A cysteine flanked by two glycines, on a loop with few side chains to shield its backbone, was the most distinctive residue of the site studied on peptide-methionine (R)-S-oxide reductase. The binder was a nanobody of 112 residues, numbered sequentially rather than by an antibody scheme. Every structure was computed, and each effect reflects a model's assessment of the predicted interface, not a measurement.

Target sequence: MAVSKTEEEWRAILSPEQFRVIRQKGTEAPGTGEYNKHYKDGVYTCAACDAPLYKSTTKFDSGCGWPAFFDAIPGAVKRNEDNSHGMKRIEIVCSSCGGHLGHVFKGEGFKTPTDERHCVNSVSLKFK

Starting nanobody: EVQLVESGGGLVQAGGSLRLSCVASGITIRKRSMAWYRQPPGNERDWVATIFRRNLEYADSVKGRFTVSRDNAKNTLYLQMNSLEPEDTATYYCWDNRKDIWGQGTLVTVSS

Predicted starting complex, target first:
């Protein structure tokens, strides 16, 4: 189910850092995020709209400094082409509210079912 | 013993450029998550840029002006800083995520 709010409405309910990352496509500093080294059973949800995004069973330790997942809940994230920083990357956003999550990388040789790494800001997530 | 040694800092006029280097020993930097931070005088360290495999990430304040890169053959991390502003004045530190190890820093002073 899609969630639609104005940027002013989002700013009113998100913390400044959540707004910077989720709405303005910022990135949290590496190694510091709440869910970076978090491996509990449950579901990671969008911090902005509470949509379920990732099951804990897809989380793995990539060493990147941010939470990493090898697969999303079906339909939960959308992929956008991102040509920033002089390289082509694939941005991932929450399908429900369009909130920025991070980027997905393919073919890095991790021993996971998909060989994909959804590199996601902890600030974009909540856990339940 | 893991060591990170930064160099390349100095005094530069606003609008100028510098390239910082961070030579690593005791680890191989290939495929590691490594970052640049900076500490302005009298302030906390602020994240600047990170490299991990094919992913480059930048703080908002430096996007489009700074570029992080590495040379695996020289085991060296770089920060190319262009269009420098007085607000970029800081001691710049190299950091390794896995070991949580910092270099000693290199001072960059940007005059107006």
């Amino acid at each position: 189910m899609a969630v639609s709010k104005t940027e002013e409405e989002w700013r009113a309910i998100l913390s400044p850092e959540q707004f910077r990352v989720i709405r303005q496509k910022g990135t949290e500093a590496p190694g510091t995020g709440e869910y970076n080294k978090h491996y509990k059973d449950g579901v990671y949800t969008c911090a902005a709209c509470d949509a379920p995004l990732y099951k804990s069973t897809t989380k793995f330790d990539s060493g990147c400094g941010w939470p990493a997942f090898f697969d999303a809940i079906p339909g939960a994230v959308k992929r956008n082409e991102d040509n920033s920083h002089g390289m082509k990357r694939i941005e991932i956003v929450c399908s429900s509210c369009g909130g920025h999550l991070g980027h997905v990388f393919k073919g890095e040789g991790f021993k996971t079912p998909t060989d994909e790494r959804h590199c996601v800001n902890s600030v974009s997530l909540k856990f339940k | 013993e893991v060591q990170l040694v930064e160099s390349g800092g100095g005094l530069v006029q606003a609008g100028g450029s510098l390239r910082l280097s961070c030579v690593a020993s005791g680890i191989t930097i290939r495929k590691r998550s490594m970052a640049w931070y900076r500490q302005p005088p009298g302030n906390e360290r602020d994240w600047v840029a990170t490299i991990f495999r094919r992913n480059l990430e930048y703080a908002d304040s430096v996007k489009g002006r700074f570029t992080v890169s590495r040379d695996n053959a020289k085991n060296t991390l770089y920060l190319q800083m262009n269009s420098l502003e007085p607000e970029d004045t800081a001691t710049y530190y190299c950091w390794d995520n896995r070991k949580d190890i910092w270099g000693q820093g290199t001072l960059v002073t940007v005059s107006s």

In the starting model, the binder's S33, F52 and N97 gathered around that cysteine, target C64, and its neighbour G63. The binder's CDR2 also reached target R89 and the stretch from F105 to F110, while framework residue W47 lay against target T27, A29 and P30. Each candidate was made from, and compared with, the best design so far, called the baseline. All changes were in the binder.

Predicted binding, given R to G at position 54 in CDR2, stayed level. The arginine had formed a hydrogen bond to the backbone of target K106, whereas glycine made no lasting contact. That bond apparently contributed little, and the baseline was retained.

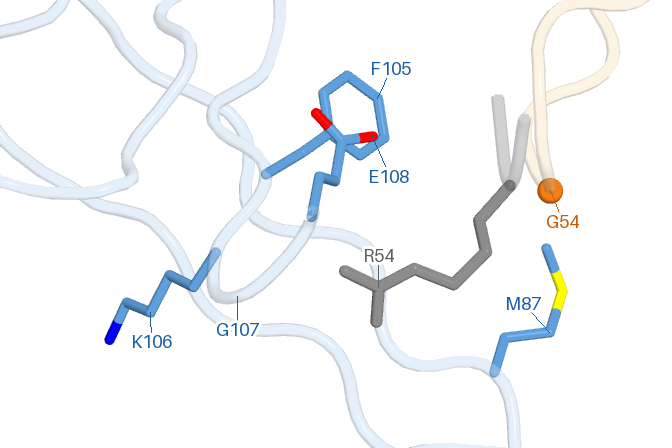
R to G at position 54 near target K106, with the old side chain gray, the new one orange and target residues blue. Only one of the repeated predictions is pictured each time, with dashes for its possible hydrogen bonds; the description keeps to bonds found in a majority of the models.

Combining R to H at position 53 with R to G at position 54 left the nanobody a weaker predicted binder. R53 had bonded to the backbone of target E108 and lain against E108 and F110; the shorter histidine only touched E108, and G54 grazed target M87. Since G54 alone had been neutral, the loss of arginine's reach at 53 was the likelier cause.

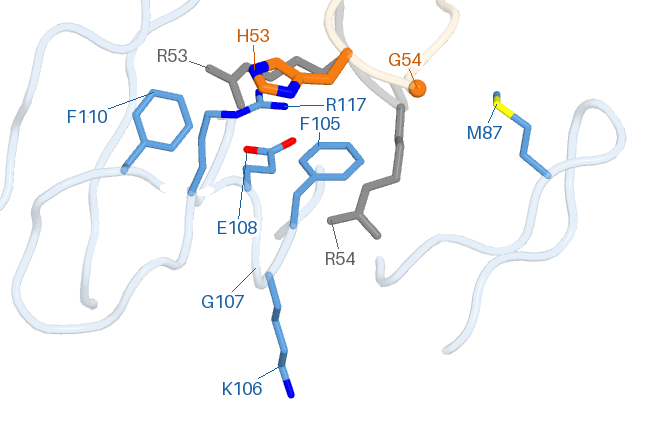
R to H at position 53 and R to G at position 54, with target K106, E108 and F110.

With S to G at position 33 in CDR1 and R to H at position 53, the nanobody was predicted to grip the target less well. Glycine lacked the hydroxyl through which S33 had bonded to the backbone of target C64, and only brushed target G63. H53 again gave up arginine's hydrogen bond and its contact with target F110, which the binder's F52 now touched. Either loss could have mattered.

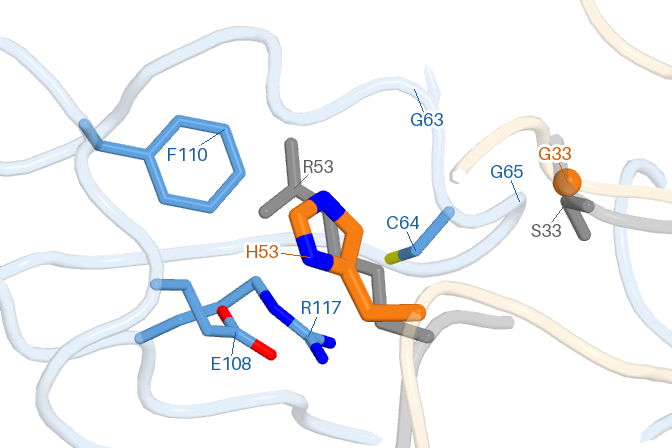
S to G at position 33 and R to H at position 53, with target C64, E108 and F110.

Computed binding rose given R to F at position 54 and N to Y at position 97 in CDR3. F54 exchanged the bond to target K106 for contact with G107 and E108, and bonded to E108 through its own backbone. Where N97 had offered a hydrogen bond to target G63, tyrosine spread over target G31, G63, C64 and G65 and bonded to N36. Glycines leave room for a flat ring to approach the backbone, which plausibly helped, although neither change was tested alone. This candidate became the baseline.

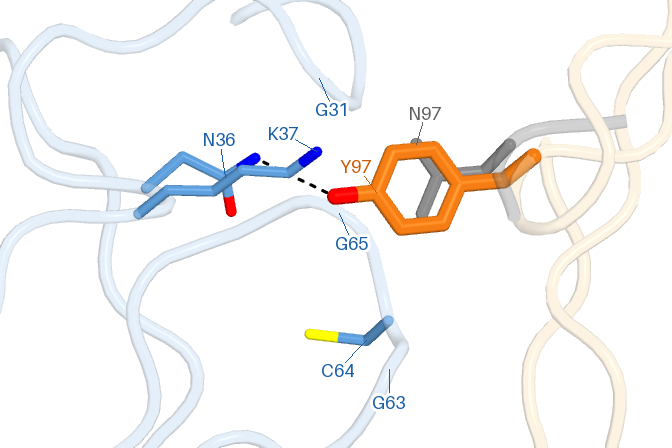
N to Y at position 97, with target G31, N36, G63, C64 and G65.

Changing F to S at position 52 and Y to T at position 58, both in CDR2, made a far weaker predicted binder, which the model could not place reliably. F52 had covered target S62, G63, C64, F110 and R117, while Y58 had made no regular contact. Loss of the central ring at 52 was the more plausible explanation, though the two were not separated.

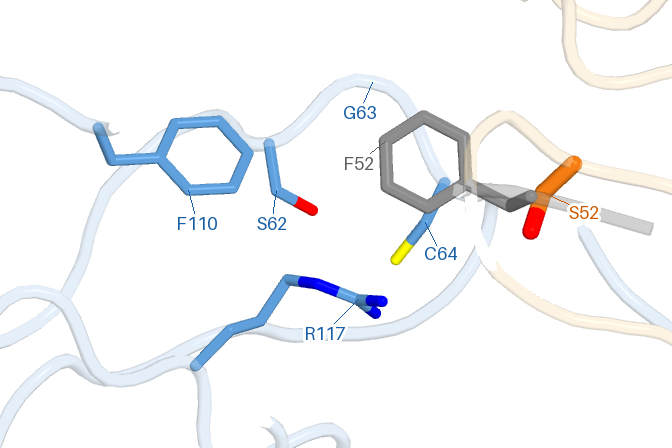
F to S at position 52, with target S62, G63, C64, F110 and R117.

With L to F at position 56 in CDR2 and Y to G at position 97, the modelled grip was much worse. F56 kept leucine's contact with target M87 and its backbone bond to R89, and added packing against H85 and R89. G97, however, lost everything tyrosine had touched, and the binder's W95 left target P30. The vacancy at 97 probably outweighed any benefit at 56.

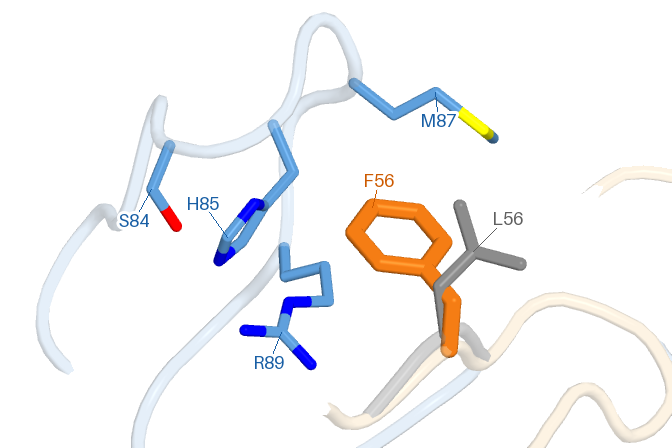
L to F at position 56, with target H85, M87 and R89.

Predicted binding dropped given N to D at position 55 in CDR2 and Y to E at position 97. D55 turned a hydrogen bond with target R89 into a salt bridge and stayed against F105. E97 retained only target C64, and the binder's S33 lost its bond to that residue. A flexible, charged side chain seemed a poor substitute for a ring on this uncharged patch.

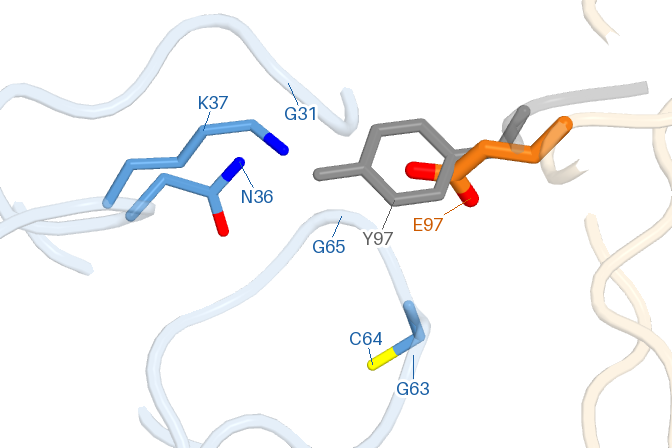
Y to E at position 97, with target G31, N36, G63, C64 and G65.

The change of R to K at position 98 in CDR3 left an equally good binder in the prediction. Neither residue engaged the target consistently, and the positive charge was preserved. The baseline kept its arginine.

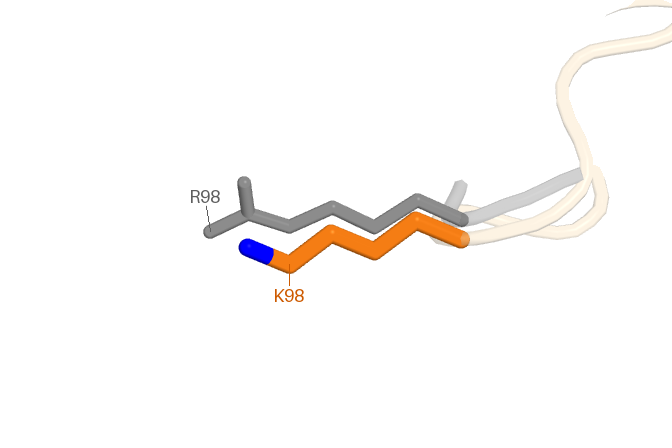
R to K at position 98, with no target residue close enough to be drawn.

With S to A at position 33 and F to H at position 54, the computed grip was worse. Alanine still touched target C64 but could not bond to its backbone. H54 left target G107 and E108 and only skimmed M87, while the binder's F52 lost target S62 and F110. The cost could not be assigned to either change alone.

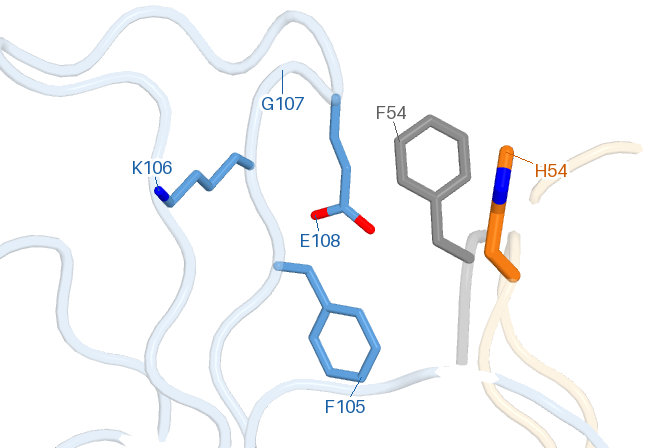
F to H at position 54, with target F105, K106, G107 and E108.

Predicted binding increased given Y to F at position 58 and R to K at position 98. Without its hydroxyl, the ring at 58 settled against target H85, which tyrosine had not steadily reached, while K98 remained out of contact. Nearby contacts shifted, and the binder's F54 loosened from the target. Because K98 alone had been neutral, F58 was the probable source of the gain. Both changes entered the baseline.

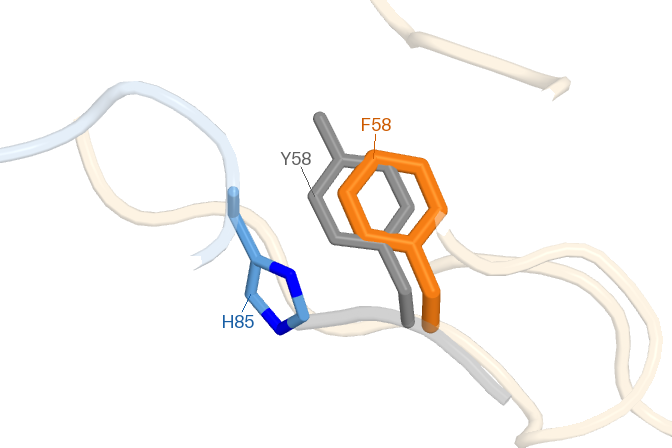
Y to F at position 58, with target H85.

Introducing S to M at position 33 and Y to E at position 97 gave a much weaker predicted binder, with no dependable bound arrangement. Both original residues had met target C64. Methionine may have crowded the space that suited serine, while glutamate removed the ring, but the model offered no contacts to confirm this.

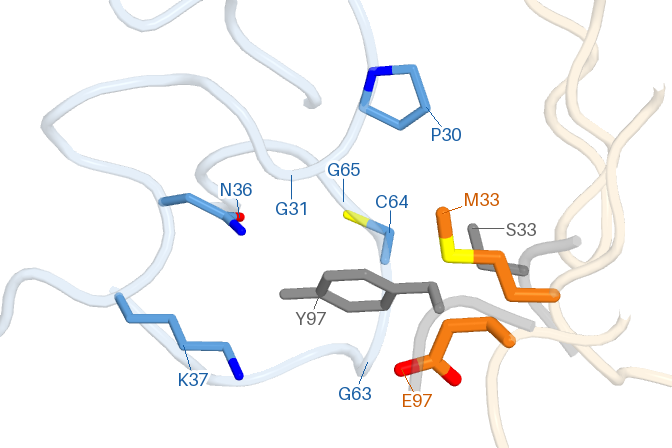
S to M at position 33 and Y to E at position 97, with target N36, G63, C64 and G65.

With R to F at position 53 and E to Q at position 57 in CDR2, the nanobody was expected to hold the target less well. F53 preserved contact with target E108 and F110 but not the hydrogen bond. Neutral Q57 stayed against target W66, losing glutamate's salt bridge to R89 and its bond to T27, and the binder's N55 also released R89. Packing alone apparently did not replace these polar links.

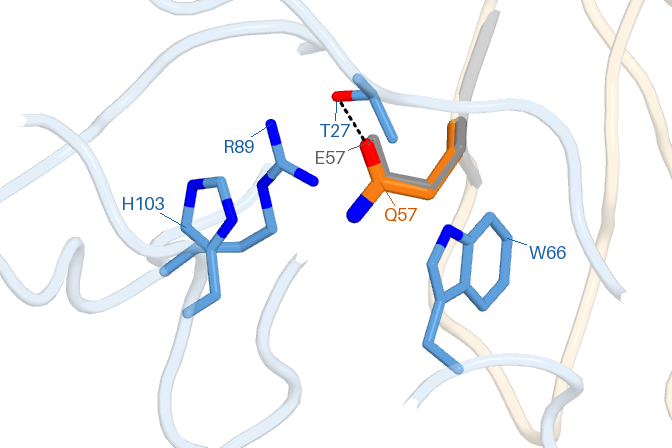
E to Q at position 57, with target T27, W66 and R89.

Modelled binding fell sharply given F to I at position 54 and Y to H at position 97. I54 only grazed target M87, as F54 did in this baseline. H97 bonded to the backbone of target G63 and touched G65, but missed G31, C64 and N36, suggesting that the damage lay mainly at 97.

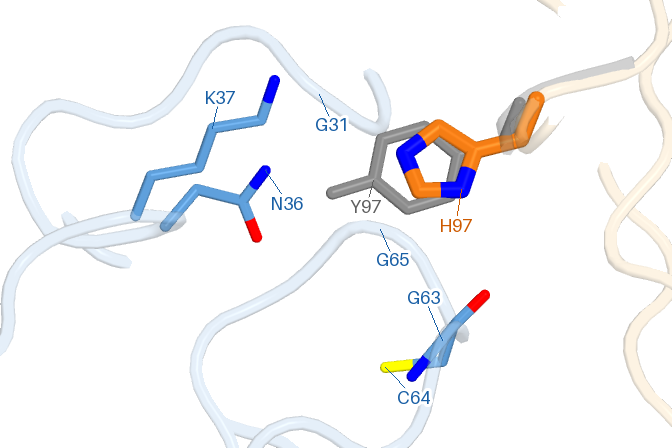
Y to H at position 97, with target G31, N36, G63, C64 and G65.

On its own, Y to H at position 97 left a far weaker predicted binder. Histidine touched only target G65, and renewed contact between the binder's F54 and target E108 did not compensate. This isolated the importance of Y97: a smaller ring apparently could neither cover the patch nor reach target N36.

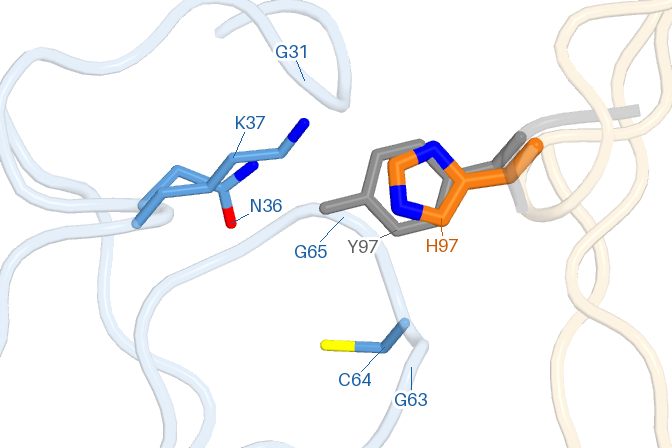
Y to H at position 97 as a single change, with target G31, N36, G63, C64 and G65.

With S to G at position 33 and Y to R at position 97, the predicted grip was far worse, and the binder's placement became uncertain. The pair removed both serine's bond to target C64 and tyrosine's cover of the surrounding glycines. Arginine's length evidently did not make up for these losses.

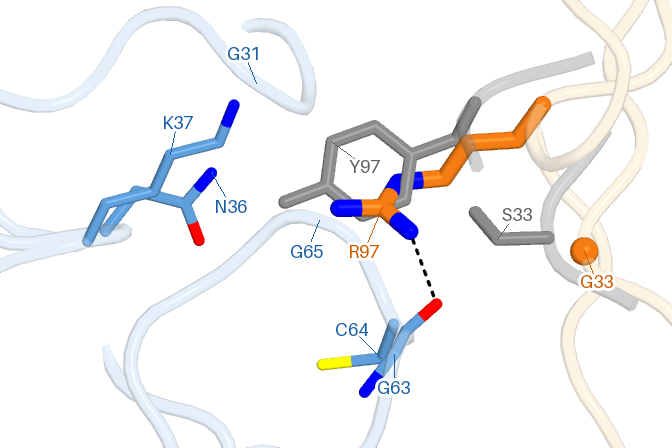
S to G at position 33 and Y to R at position 97, with target N36, G63, C64 and G65.

Computed binding declined given N to E at position 55. Glutamate stayed against target F105 but lost asparagine's bond to R89, and the binder's L56 slipped off target M87. Although its charge complemented R89, the longer side chain formed no salt bridge, suggesting that fit mattered more than charge here.

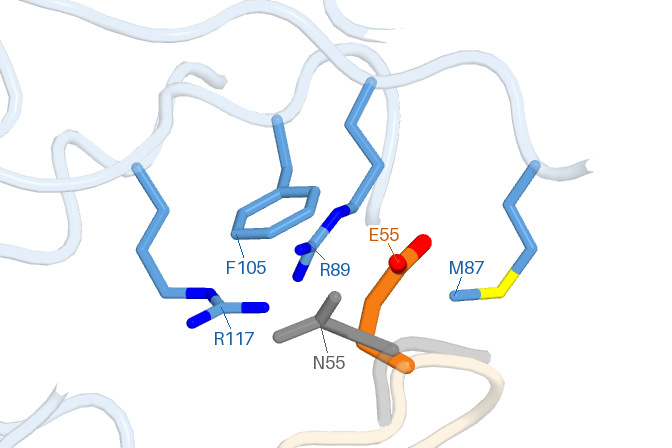
N to E at position 55, with target M87, R89 and F105.

Pairing F to Y at position 52 with N to E at position 55 produced a weaker predicted binder. Y52 gained a hydrogen bond to the backbone of target S62 but lost F110. E55 again missed target R89, and the binder's L56 lost both M87 and R89. Since E55 was unfavourable alone, the added hydroxyl showed only that it could not rescue the pair.

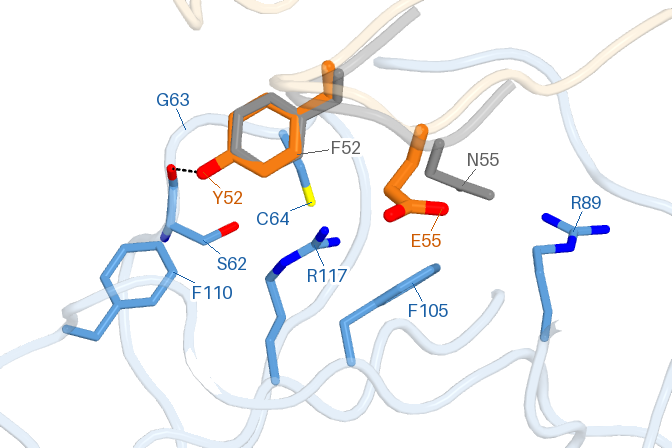
F to Y at position 52 and N to E at position 55, with target S62, R89, F105 and F110.

With M to I at position 34 in CDR1, the nanobody was predicted to grip the target better. Neither residue made a persistent target contact, so no direct interaction explained the gain. The binder's W47, F52 and F54 regained target W66, S62 and G107, respectively, while its T50 left P30. This position usually faces a nanobody's core, where branched isoleucine may have adjusted the loops. The change joined the baseline.

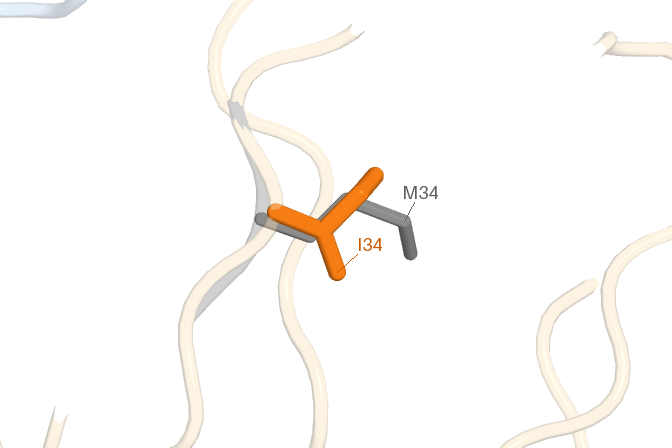
M to I at position 34, with no target residue close enough to be drawn.

Predicted binding dropped steeply given F to M at position 52. Methionine touched target C64 and W66 but abandoned S62, G63, F110 and R117, and the binder's R53 lost its hold on target E108 and F110. Hydrophobicity alone seemed insufficient; the rigid ring probably also supported its neighbour.

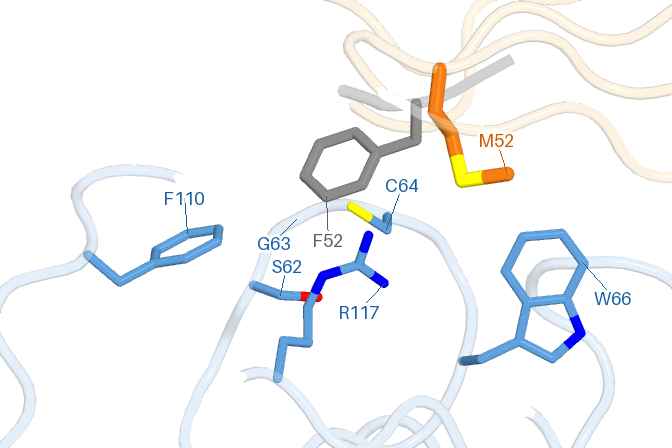
F to M at position 52, with target S62, G63, C64, W66, F110 and R117.

The best design overall carried M to I at position 34, R to F at position 54, Y to F at position 58, N to Y at position 97 and R to K at position 98. Its interface was modelled with confidence, and its predicted binding was far better than that of the starting nanobody.

Final nanobody: EVQLVESGGGLVQAGGSLRLSCVASGITIRKRSIAWYRQPPGNERDWVATIFRFNLEFADSVKGRFTVSRDNAKNTLYLQMNSLEPEDTATYYCWDYKKDIWGQGTLVTVSS

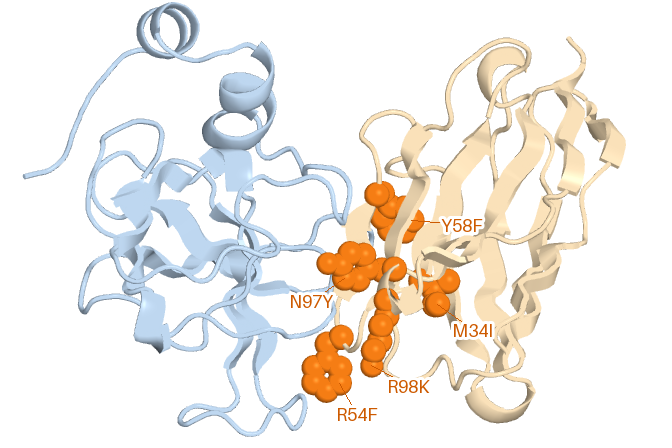
The final complex, with the target pale blue, the binder pale orange and side chains that differ from the start as orange spheres.

Above all, the predictions favoured two aromatic binder residues around target C64: F52, spanning towards F110 and R117, and Y97, covering the glycines and bonding to N36. Methionine at 52 and histidine at 97 were each costly alone, and every other candidate that removed either ring also fared worse.

Around this core, the models favoured specific polar partners from the binder, although most were changed only in pairs: a small hydroxyl at 33 for the target C64 backbone, arginine at 53 for the E108 backbone, and asparagine at 55 with glutamate at 57 for R89. Phenylalanine at 58, facing target H85, and isoleucine at 34 appeared helpful, while positions 54 and 98 seemed more tolerant. The changes to avoid, on these predictions, were those that shrank or removed the central rings, lengthened the side chain at 55, or gave up the polar links around them.